# Tuning a minibinder against an MPN domain-containing protein

The target is an MPN domain-containing protein from Alphaproteobacteria.

Target sequence: MEIGTARDAERLLAPCFAGAEAEKLAILHLDGDRRAIAVDERPSCDLPLRAIVRAALEREAAGLIVAHNHPSGDPTPSPEDIEATRALAEVAARLGIQLHDHLIFAGGECTSFRALGLL

Starting binder sequence: MRERELRRVRRFVERLPPFVADFDEIARRKRENGEEPTPHFLRTRRYVRRIRRIAELLKNGDDKEAIRLYREQMREDHKILRSR

In silico complex, binder last:
Amino acid sequence: MEIGTARDAERLLAPCFAGAEAEKLAILHLDGDRRAIAVDERPSCDLPLRAIVRAALEREAAGLIVAHNHPSGDPTPSPEDIEATRALAEVAARLGIQLHDHLIFAGGECTSFRALGLL
Amino acid sequence: MRERELRRVRRFVERLPPFVADFDEIARRKRENGEEPTPHFLRTRRYVRRIRRIAELLKNGDDKEAIRLYREQMREDHKILRSR
């Protein structure tokens, strides 16, 4: 499946968070043509930078989209989310991997870091 | 100005060894298993080689060349960060 827009990513990733009562993280791995090659799911919203990058290297991903949920229904990125996302984008870029976006699922809605100017 | 940039180059190099080590292990394992690397994997290998070269230049006191290579890397990073 080719991921051409944030909506494409939202449609693919939303099921990962359906019925979730706790924060969880999903990582969408993309090839050089932005086709989905794998989705990894984790039970925590912490951005484990080294683990995410290692998985991308294992899968030979050219791109990533990360997503998590806020069970509270508040889609606002925390300062910690912003900081961790920027760090991931920088390290990934230095290894030739593009972080395309970070999506937050809250209250039945999806918020994009790129749309907010945070990436 | 030059001191600030040199600090950035040092931080760039200092923070990457765990990721470089992970890449080396993955590359070795894939080679041993006969896995065909993608073009993107080969491009990542080139980035890792440049990271190592920058680290070597800093160790040898060749700060000007280290900064030059770092600037090339940052231009490539900007292309990645802007591309689709």

All structures and effects on binding described here are computed predictions, not measurements.

## Design 1: D22N and I80L

In the D22N/I80L variant, the predicted interaction with the target is greatly weakened. In the starting binder, D22 on helix 1 forms salt bridges with the target's R50 and R54. Asparagine has a similar shape but no charge, and only hydrogen-bonds to and rests against R54. On helix 3, I80 lies against target A93, G96 and Q98, of which leucine reaches only G96.

The lost charge pairing is a plausible cause, though the poorer packing may share the blame. The starting binder remains the incumbent, the best design so far and the base for the next.

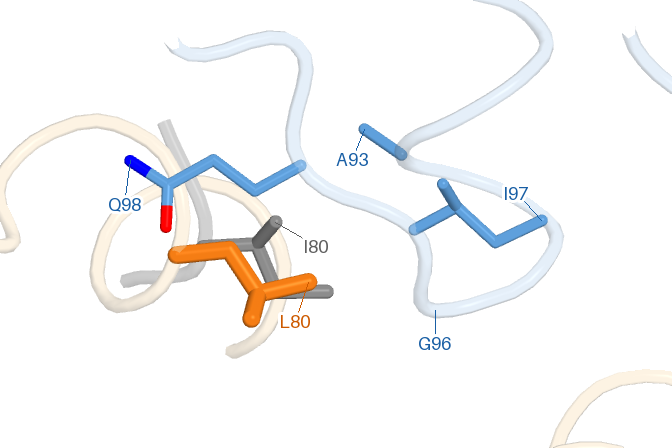
I80L beside target A93, G96, I97 and Q98, with the old side chain in gray, the new one in orange and target residues in blue. These views use one predicted model apiece and draw its polar contacts as dashes; the description keeps to bonds found in a majority of the models.

## Design 2: R43K and V48F

The R43K and V48F substitutions sharply reduce predicted affinity. Both sit on the binder's helix 2, where R43 only grazes target G96 and V48 only grazes target L95. The variant cannot be placed reliably on the target, so there are no new contacts to read. A bulky phenylalanine might disturb the binder's own packing, but that is a guess. The incumbent stands.

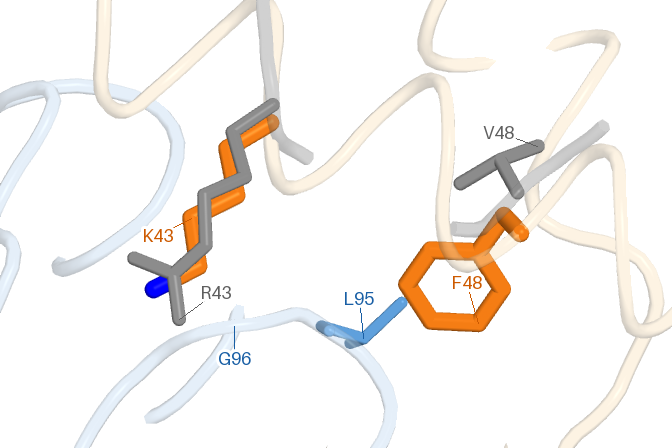
V48F and R43K near target L95 and G96, with the variant laid onto the earlier design's pose.

## Design 3: R43L and Y47D

If R43L and Y47D are engineered into this binder, the target is expected to find it a far looser partner. Y47, on helix 2, lies across target R94, L95 and G96, where a target helix ends. Neither the new aspartate nor the leucine at 43 keeps a lasting hold, and the binder shifts position.

A negative charge may be unwelcome beside the target's leucine and backbone carbonyls, although the pair does not isolate that effect. Both substitutions are dropped.

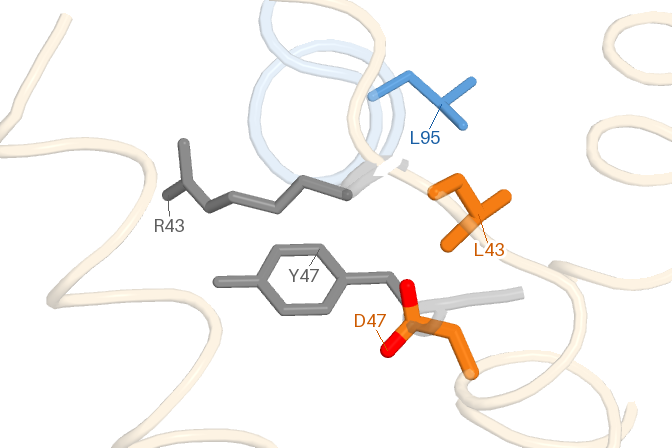
Y47D and R43L near target L95, with the old binder laid onto the new pose.

## Design 4: D22N and T44N

The modelled effect of D22N and T44N on binding, judged against the incumbent, is a large reduction. T44, on helix 2, rests on target L95 and hydrogen-bonds to its backbone. The variant docks differently, with N44 bonding to the backbone of target G32 and E60. Position 22 gives up its salt bridges to target R50 and R54 and merely brushes L57.

Both designs containing D22N fare badly, which suggests that the charge matters without proving it. The incumbent is unchanged.

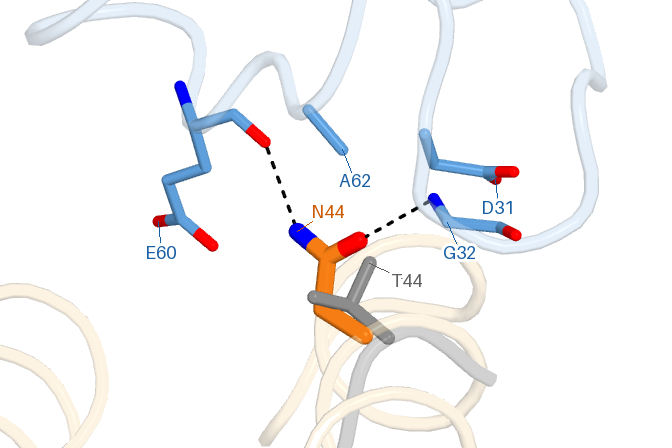
T44N with target D31, G32, E60 and A62, with the old binder laid onto the new pose.

## Design 5: Y47N

In the Y47N variant, the predicted interaction is essentially preserved. The tyrosine's packing against target R94, L95 and G96 gives way to a hydrogen bond from asparagine to the R94 backbone. Elsewhere, the backbone of binder R84 gains a hydrogen bond to target R34.

The aromatic ring therefore looks dispensable, perhaps because a neutral amide can engage the backbone at this helix end. With no clear gain, the substitution is not carried forward.

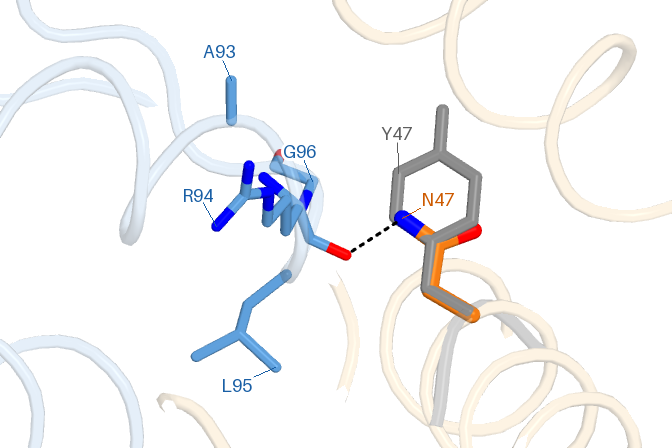
Y47N beside target A93, R94, L95 and G96.

## Design 6: P18Y and S83R

The P18Y and S83R substitutions reduce computed affinity. On helix 1, tyrosine leans on target R50 as the proline does. In the binder's tail, position 83 still hydrogen-bonds to target Q98, now through its backbone, and the R84 backbone picks up target R34. These modest changes do not explain the decline, and neither substitution is kept.

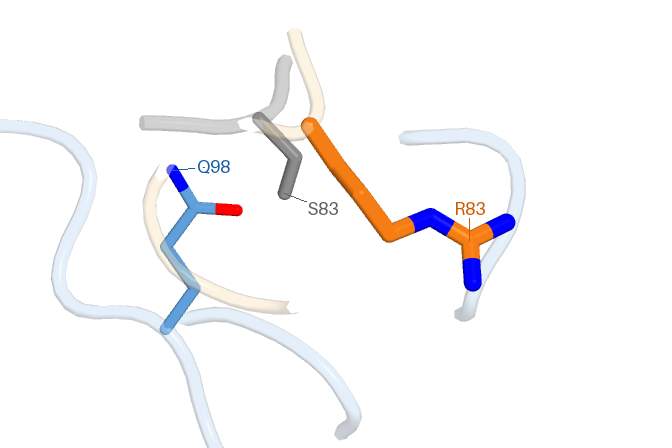
S83R beside target Q98.

## Design 7: E25Q, I26T and I80T

With E25Q, I26T and I80T built in, the binder is predicted to be a looser partner. On helix 1, E25Q removes a salt bridge to target R54. The neighboring I26 spans target R54, L57 and E58, whereas the smaller threonine contacts only E58, adding a hydrogen bond there. On helix 3, T80 lets go of target A93, G96 and Q98.

New hydrogen bonds, including one from binder R43 to the backbone of target G96, apparently cannot repay the combined loss of charge pairing and nonpolar contact. The incumbent stays.

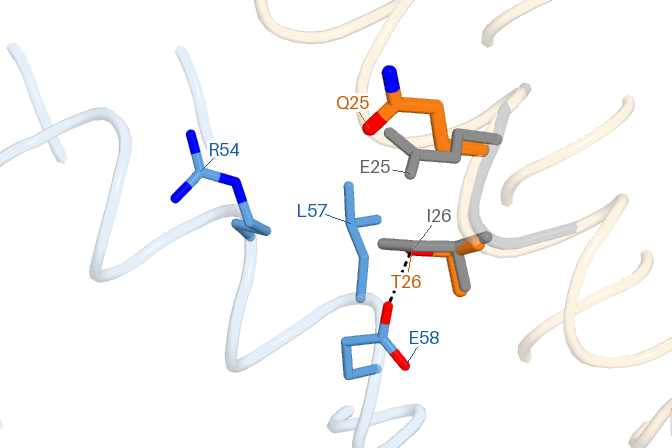
I26T and E25Q facing target R54, L57 and E58.

## Design 8: F19H and H40Q

Against the incumbent, the predicted effect of F19H and H40Q is a large reduction in binding. F19, on helix 1, nestles among target L49, R50, V53 and V91. H40, on helix 2, hydrogen-bonds to the backbone of target A61 and G96. Neither replacement stays in contact. The binder shifts, pulling its L16 off target R94 and its P18 and D22 off target R50.

A polar histidine is plausibly a poor match for the largely hydrophobic patch around F19, though this design alone cannot divide the blame. The pair is discarded.

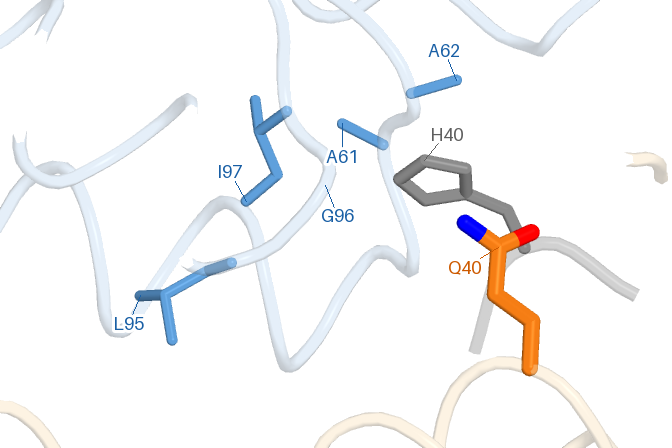
H40Q among target A61, A62, L95, G96 and I97.

## Design 9: F23H, R29D and L81R

In the F23H/R29D/L81R variant, the modelled interaction is weakened. On helix 1, F23 sits against target L57, which histidine scarcely reaches. R29D erases a salt bridge to target E58, putting an acid where a base complemented the target. On helix 3, arginine keeps L81's contact with target A93, while binder R84 comes close to the similarly charged target R114.

Reduced hydrophobic contact and poorer charge matching could both contribute. The starting binder is still the incumbent.

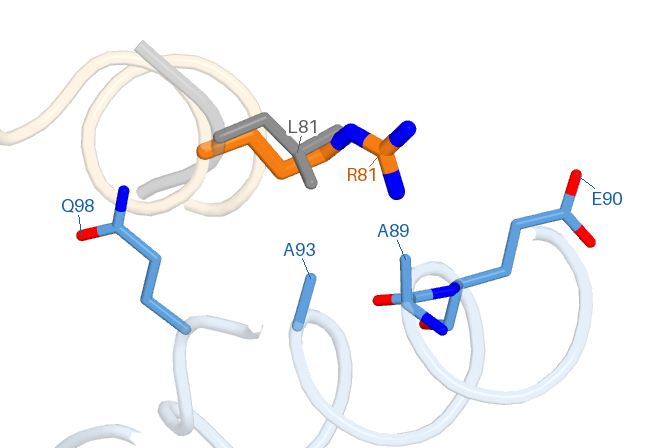
L81R near target A89, E90, A93 and Q98.

## Design 10: P18Q, H40A and T44W

The P18Q, H40A and T44W substitutions greatly reduce predicted affinity. Position 18 still touches target R50, so the visible changes center on helix 2. Alanine at 40 rests on target E60 but cannot make the histidine's hydrogen bonds to the backbone of target A61 and G96. Tryptophan at 44 reaches target A56, L57 and I97 at the cost of the threonine's bond to the L95 backbone. Binder K30 also loses its hold on target E58.

Added bulk seems a poor trade for these polar contacts, and none of the substitutions is retained.

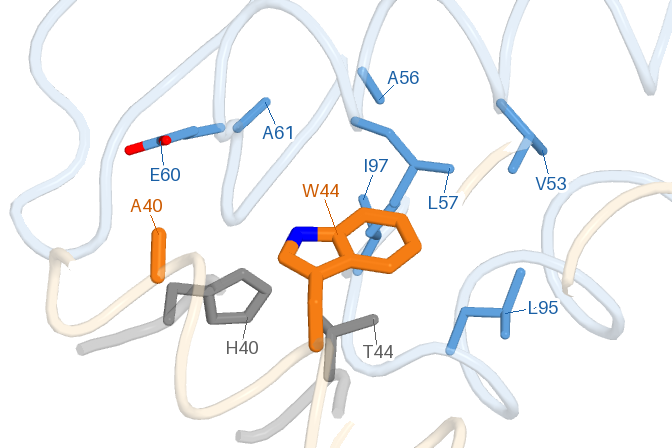
T44W and H40A with target residues including A56, L57, E60, A61, L95 and I97.

## Design 11: Q73E and D77V

If Q73E and D77V are introduced, the target is expected to find this binder a tighter partner. Both lie on helix 3. Q73 hydrogen-bonds to the backbone of target R94, a residue that glutamate only skims. Valine at 77 covers target A93 and R94 as the aspartate does. Binder R84 gains a backbone hydrogen bond to target R34 and settles against target R114 despite their shared charge.

Valine may suit the alanine's methyl group and the arginine's hydrocarbon stem better than a carboxylate that forms no salt bridge, but the credit belongs to the pair. This design becomes the incumbent.

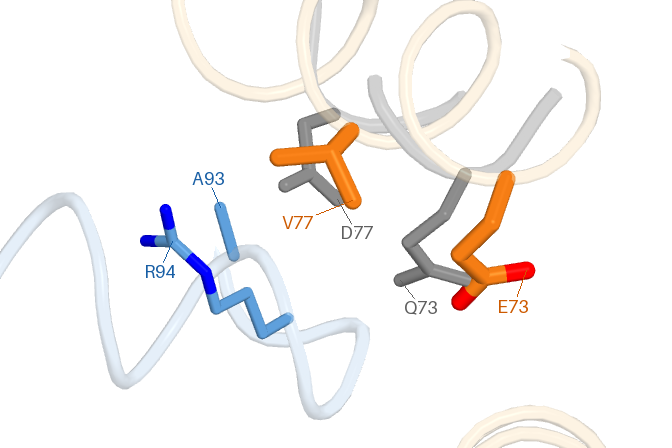
D77V and Q73E beside target A93 and R94.

## Design 12: H40Q

The computed effect of H40Q on binding, judged against the new incumbent, is an improvement. In that incumbent, H40 simply rests against target E60 and A62. Glutamine keeps those contacts, extends to target A61 and hydrogen-bonds to its backbone, perhaps because a flexible amide adjusts more easily than a ring.

H40Q is carried forward. The result also points to F19H as the likelier problem in design 8, although the background sequence differs.

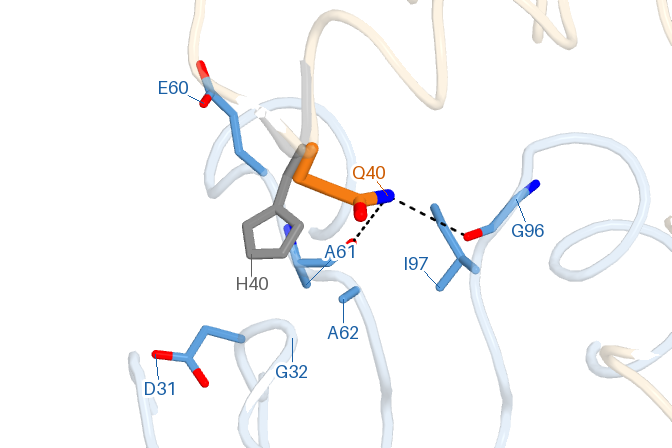
H40Q with target residues including E60, A61, A62 and G96.

## Design 13: F23Y, E73D and R84K

In the F23Y/E73D/R84K variant, the predicted interaction is weakened. Tyrosine at 23 still meets target L57, while the shorter aspartate at 73 loses the faint contact with target R94. At the binder's C-terminus, lysine leaves target R114 and hydrogen-bonds through its backbone to target R34.

Elsewhere, binder Q40 loses its bond to target A61, while binder F41 and T44 gain packing against target E60 and L95, respectively. This mixed picture offers no clear cause. Design 12 remains the incumbent.

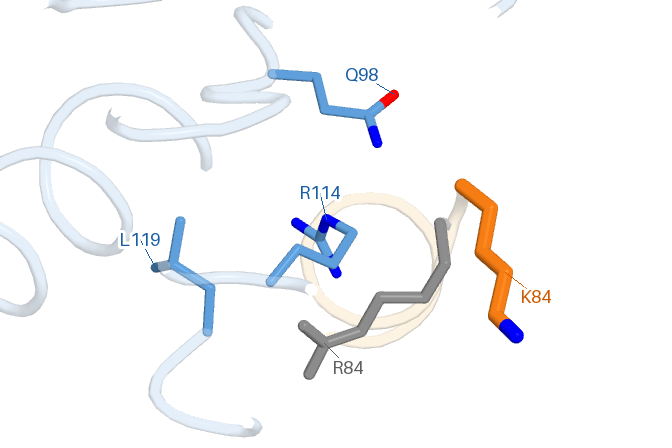
R84K near target Q98, R114 and L119.

## Design 14: F12M, R15E and E73F

The F12M, R15E and E73F substitutions enhance predicted affinity. On helix 1, methionine preserves position 12's contact with target R94, and position 15 has no stable contact before or after. On helix 3, phenylalanine presses against the R94 that glutamate only skims, and binder M74 joins it. Binder L16 and T44 gain packing against target V91 and L95, respectively.

A fuller nonpolar wrap around target R94 may outweigh the hydrogen bonds that binder Q40 and R43 lose to the target's backbone, though no substitution is isolated. All three enter the new incumbent.

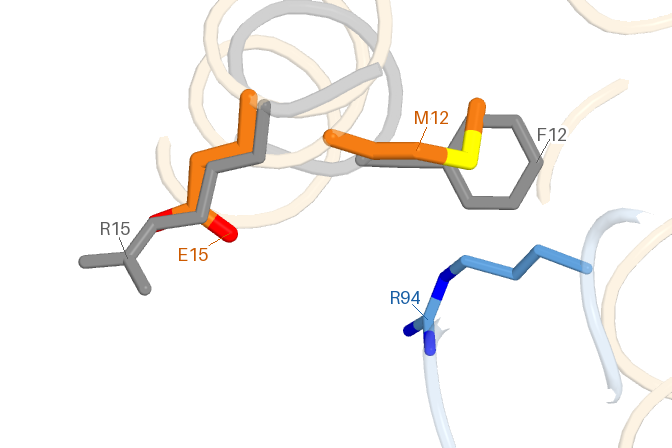
F12M and R15E near target R94.

## Design 15: T38H and R43Q

With T38H and R43Q in place, the target is predicted to find the binder a practically unchanged partner. T38, in the loop before helix 2, touches target E60 and hydrogen-bonds to it, while histidine keeps only the packing. Glutamine at 43 grazes target G96, as arginine does.

Neither the threonine's hydrogen bond nor the arginine's charge appears essential here. The incumbent is retained without either substitution.

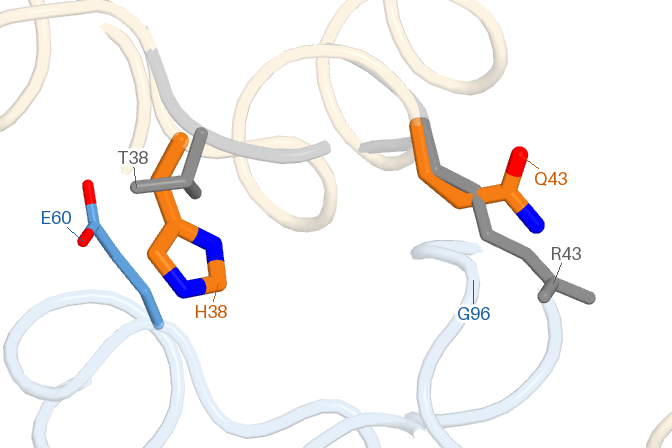
T38H and R43Q with target E60 and G96.

## Design 16: L16N and K30R

The predicted effect of L16N and K30R, relative to the incumbent, is a large reduction in binding. Both are on helix 1. L16 lies against target V91 and R94, while K30 forms a salt bridge with target E60 and hydrogen-bonds to the backbone of target E58.

No trustworthy bound arrangement emerges for the variant, so any explanation is tentative. Asparagine may spoil a hydrophobic contact, or arginine's broader tip may not fit where lysine does. Neither is kept.

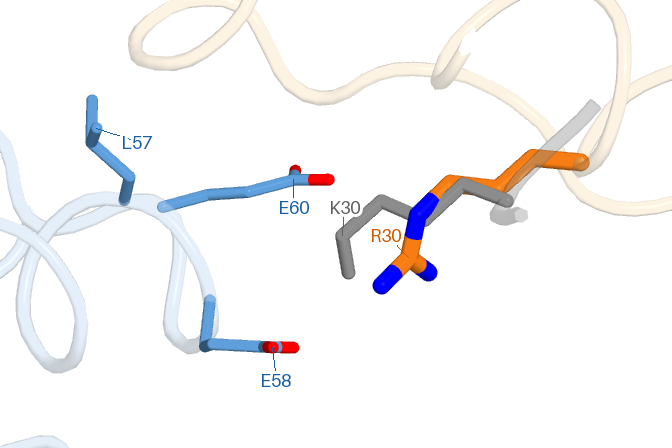
K30R near target L57, E58 and E60, with the variant laid onto the earlier design's pose.

## The best design

Design 14 is the best overall, with predicted binding far better than that of the starting binder. Relative to the start, it carries F12M, R15E, H40Q, Q73F and D77V.

Final binder sequence: MRERELRRVRRMVEELPPFVADFDEIARRKRENGEEPTPQFLRTRRYVRRIRRIAELLKNGDDKEAIRLYREFMREVHKILRSR

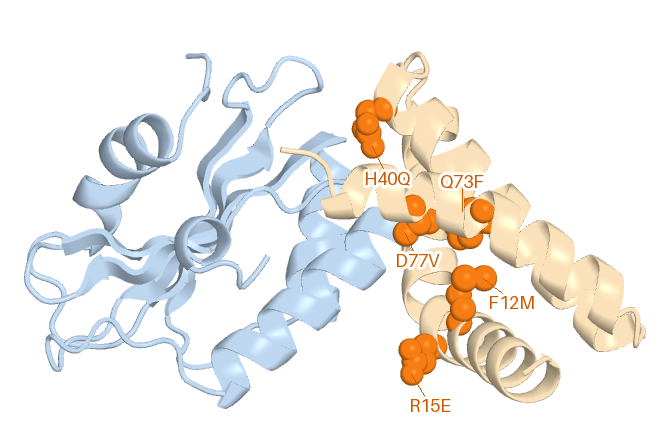
The whole final complex, with the target in pale blue, the binder in pale orange and side chains that differ from the start as orange spheres.

## What this target wants from a binder

The predictions favor nonpolar side chains around the target's V91, A93 and R94. Binder M12, L16, F73, M74 and V77 surround that arginine, while I80 and L81 cover the neighboring alanine. Along the target's L49 to E58 helix, the favored binder combines hydrophobic F19, F23 and I26 with complementary charges: acids at 22 and 25 for the target's R50/R54 patch, and bases at 29 and 30 for its E58/E60 patch.

On helix 2, the predictions favor neutral polar side chains that can reach the target's backbone. Glutamine at 40 is the only substitution predicted to help on its own, threonine at 44 engages target L95, and position 47 accepts tyrosine or asparagine. Positions 38 and 43 tolerate histidine and glutamine together.

The warnings are less certain, because each comes from substitutions made in combination. The predictions argue against neutralizing or reversing helix 1's paired charges, putting polar residues at 16, 19, 23, 26 or 80, adding large aromatics at 44 or 48, and placing an acid at 47. Even conservative swaps such as K30R, R43K and I80L appear in designs with much weaker predicted binding, so they should not be assumed safe.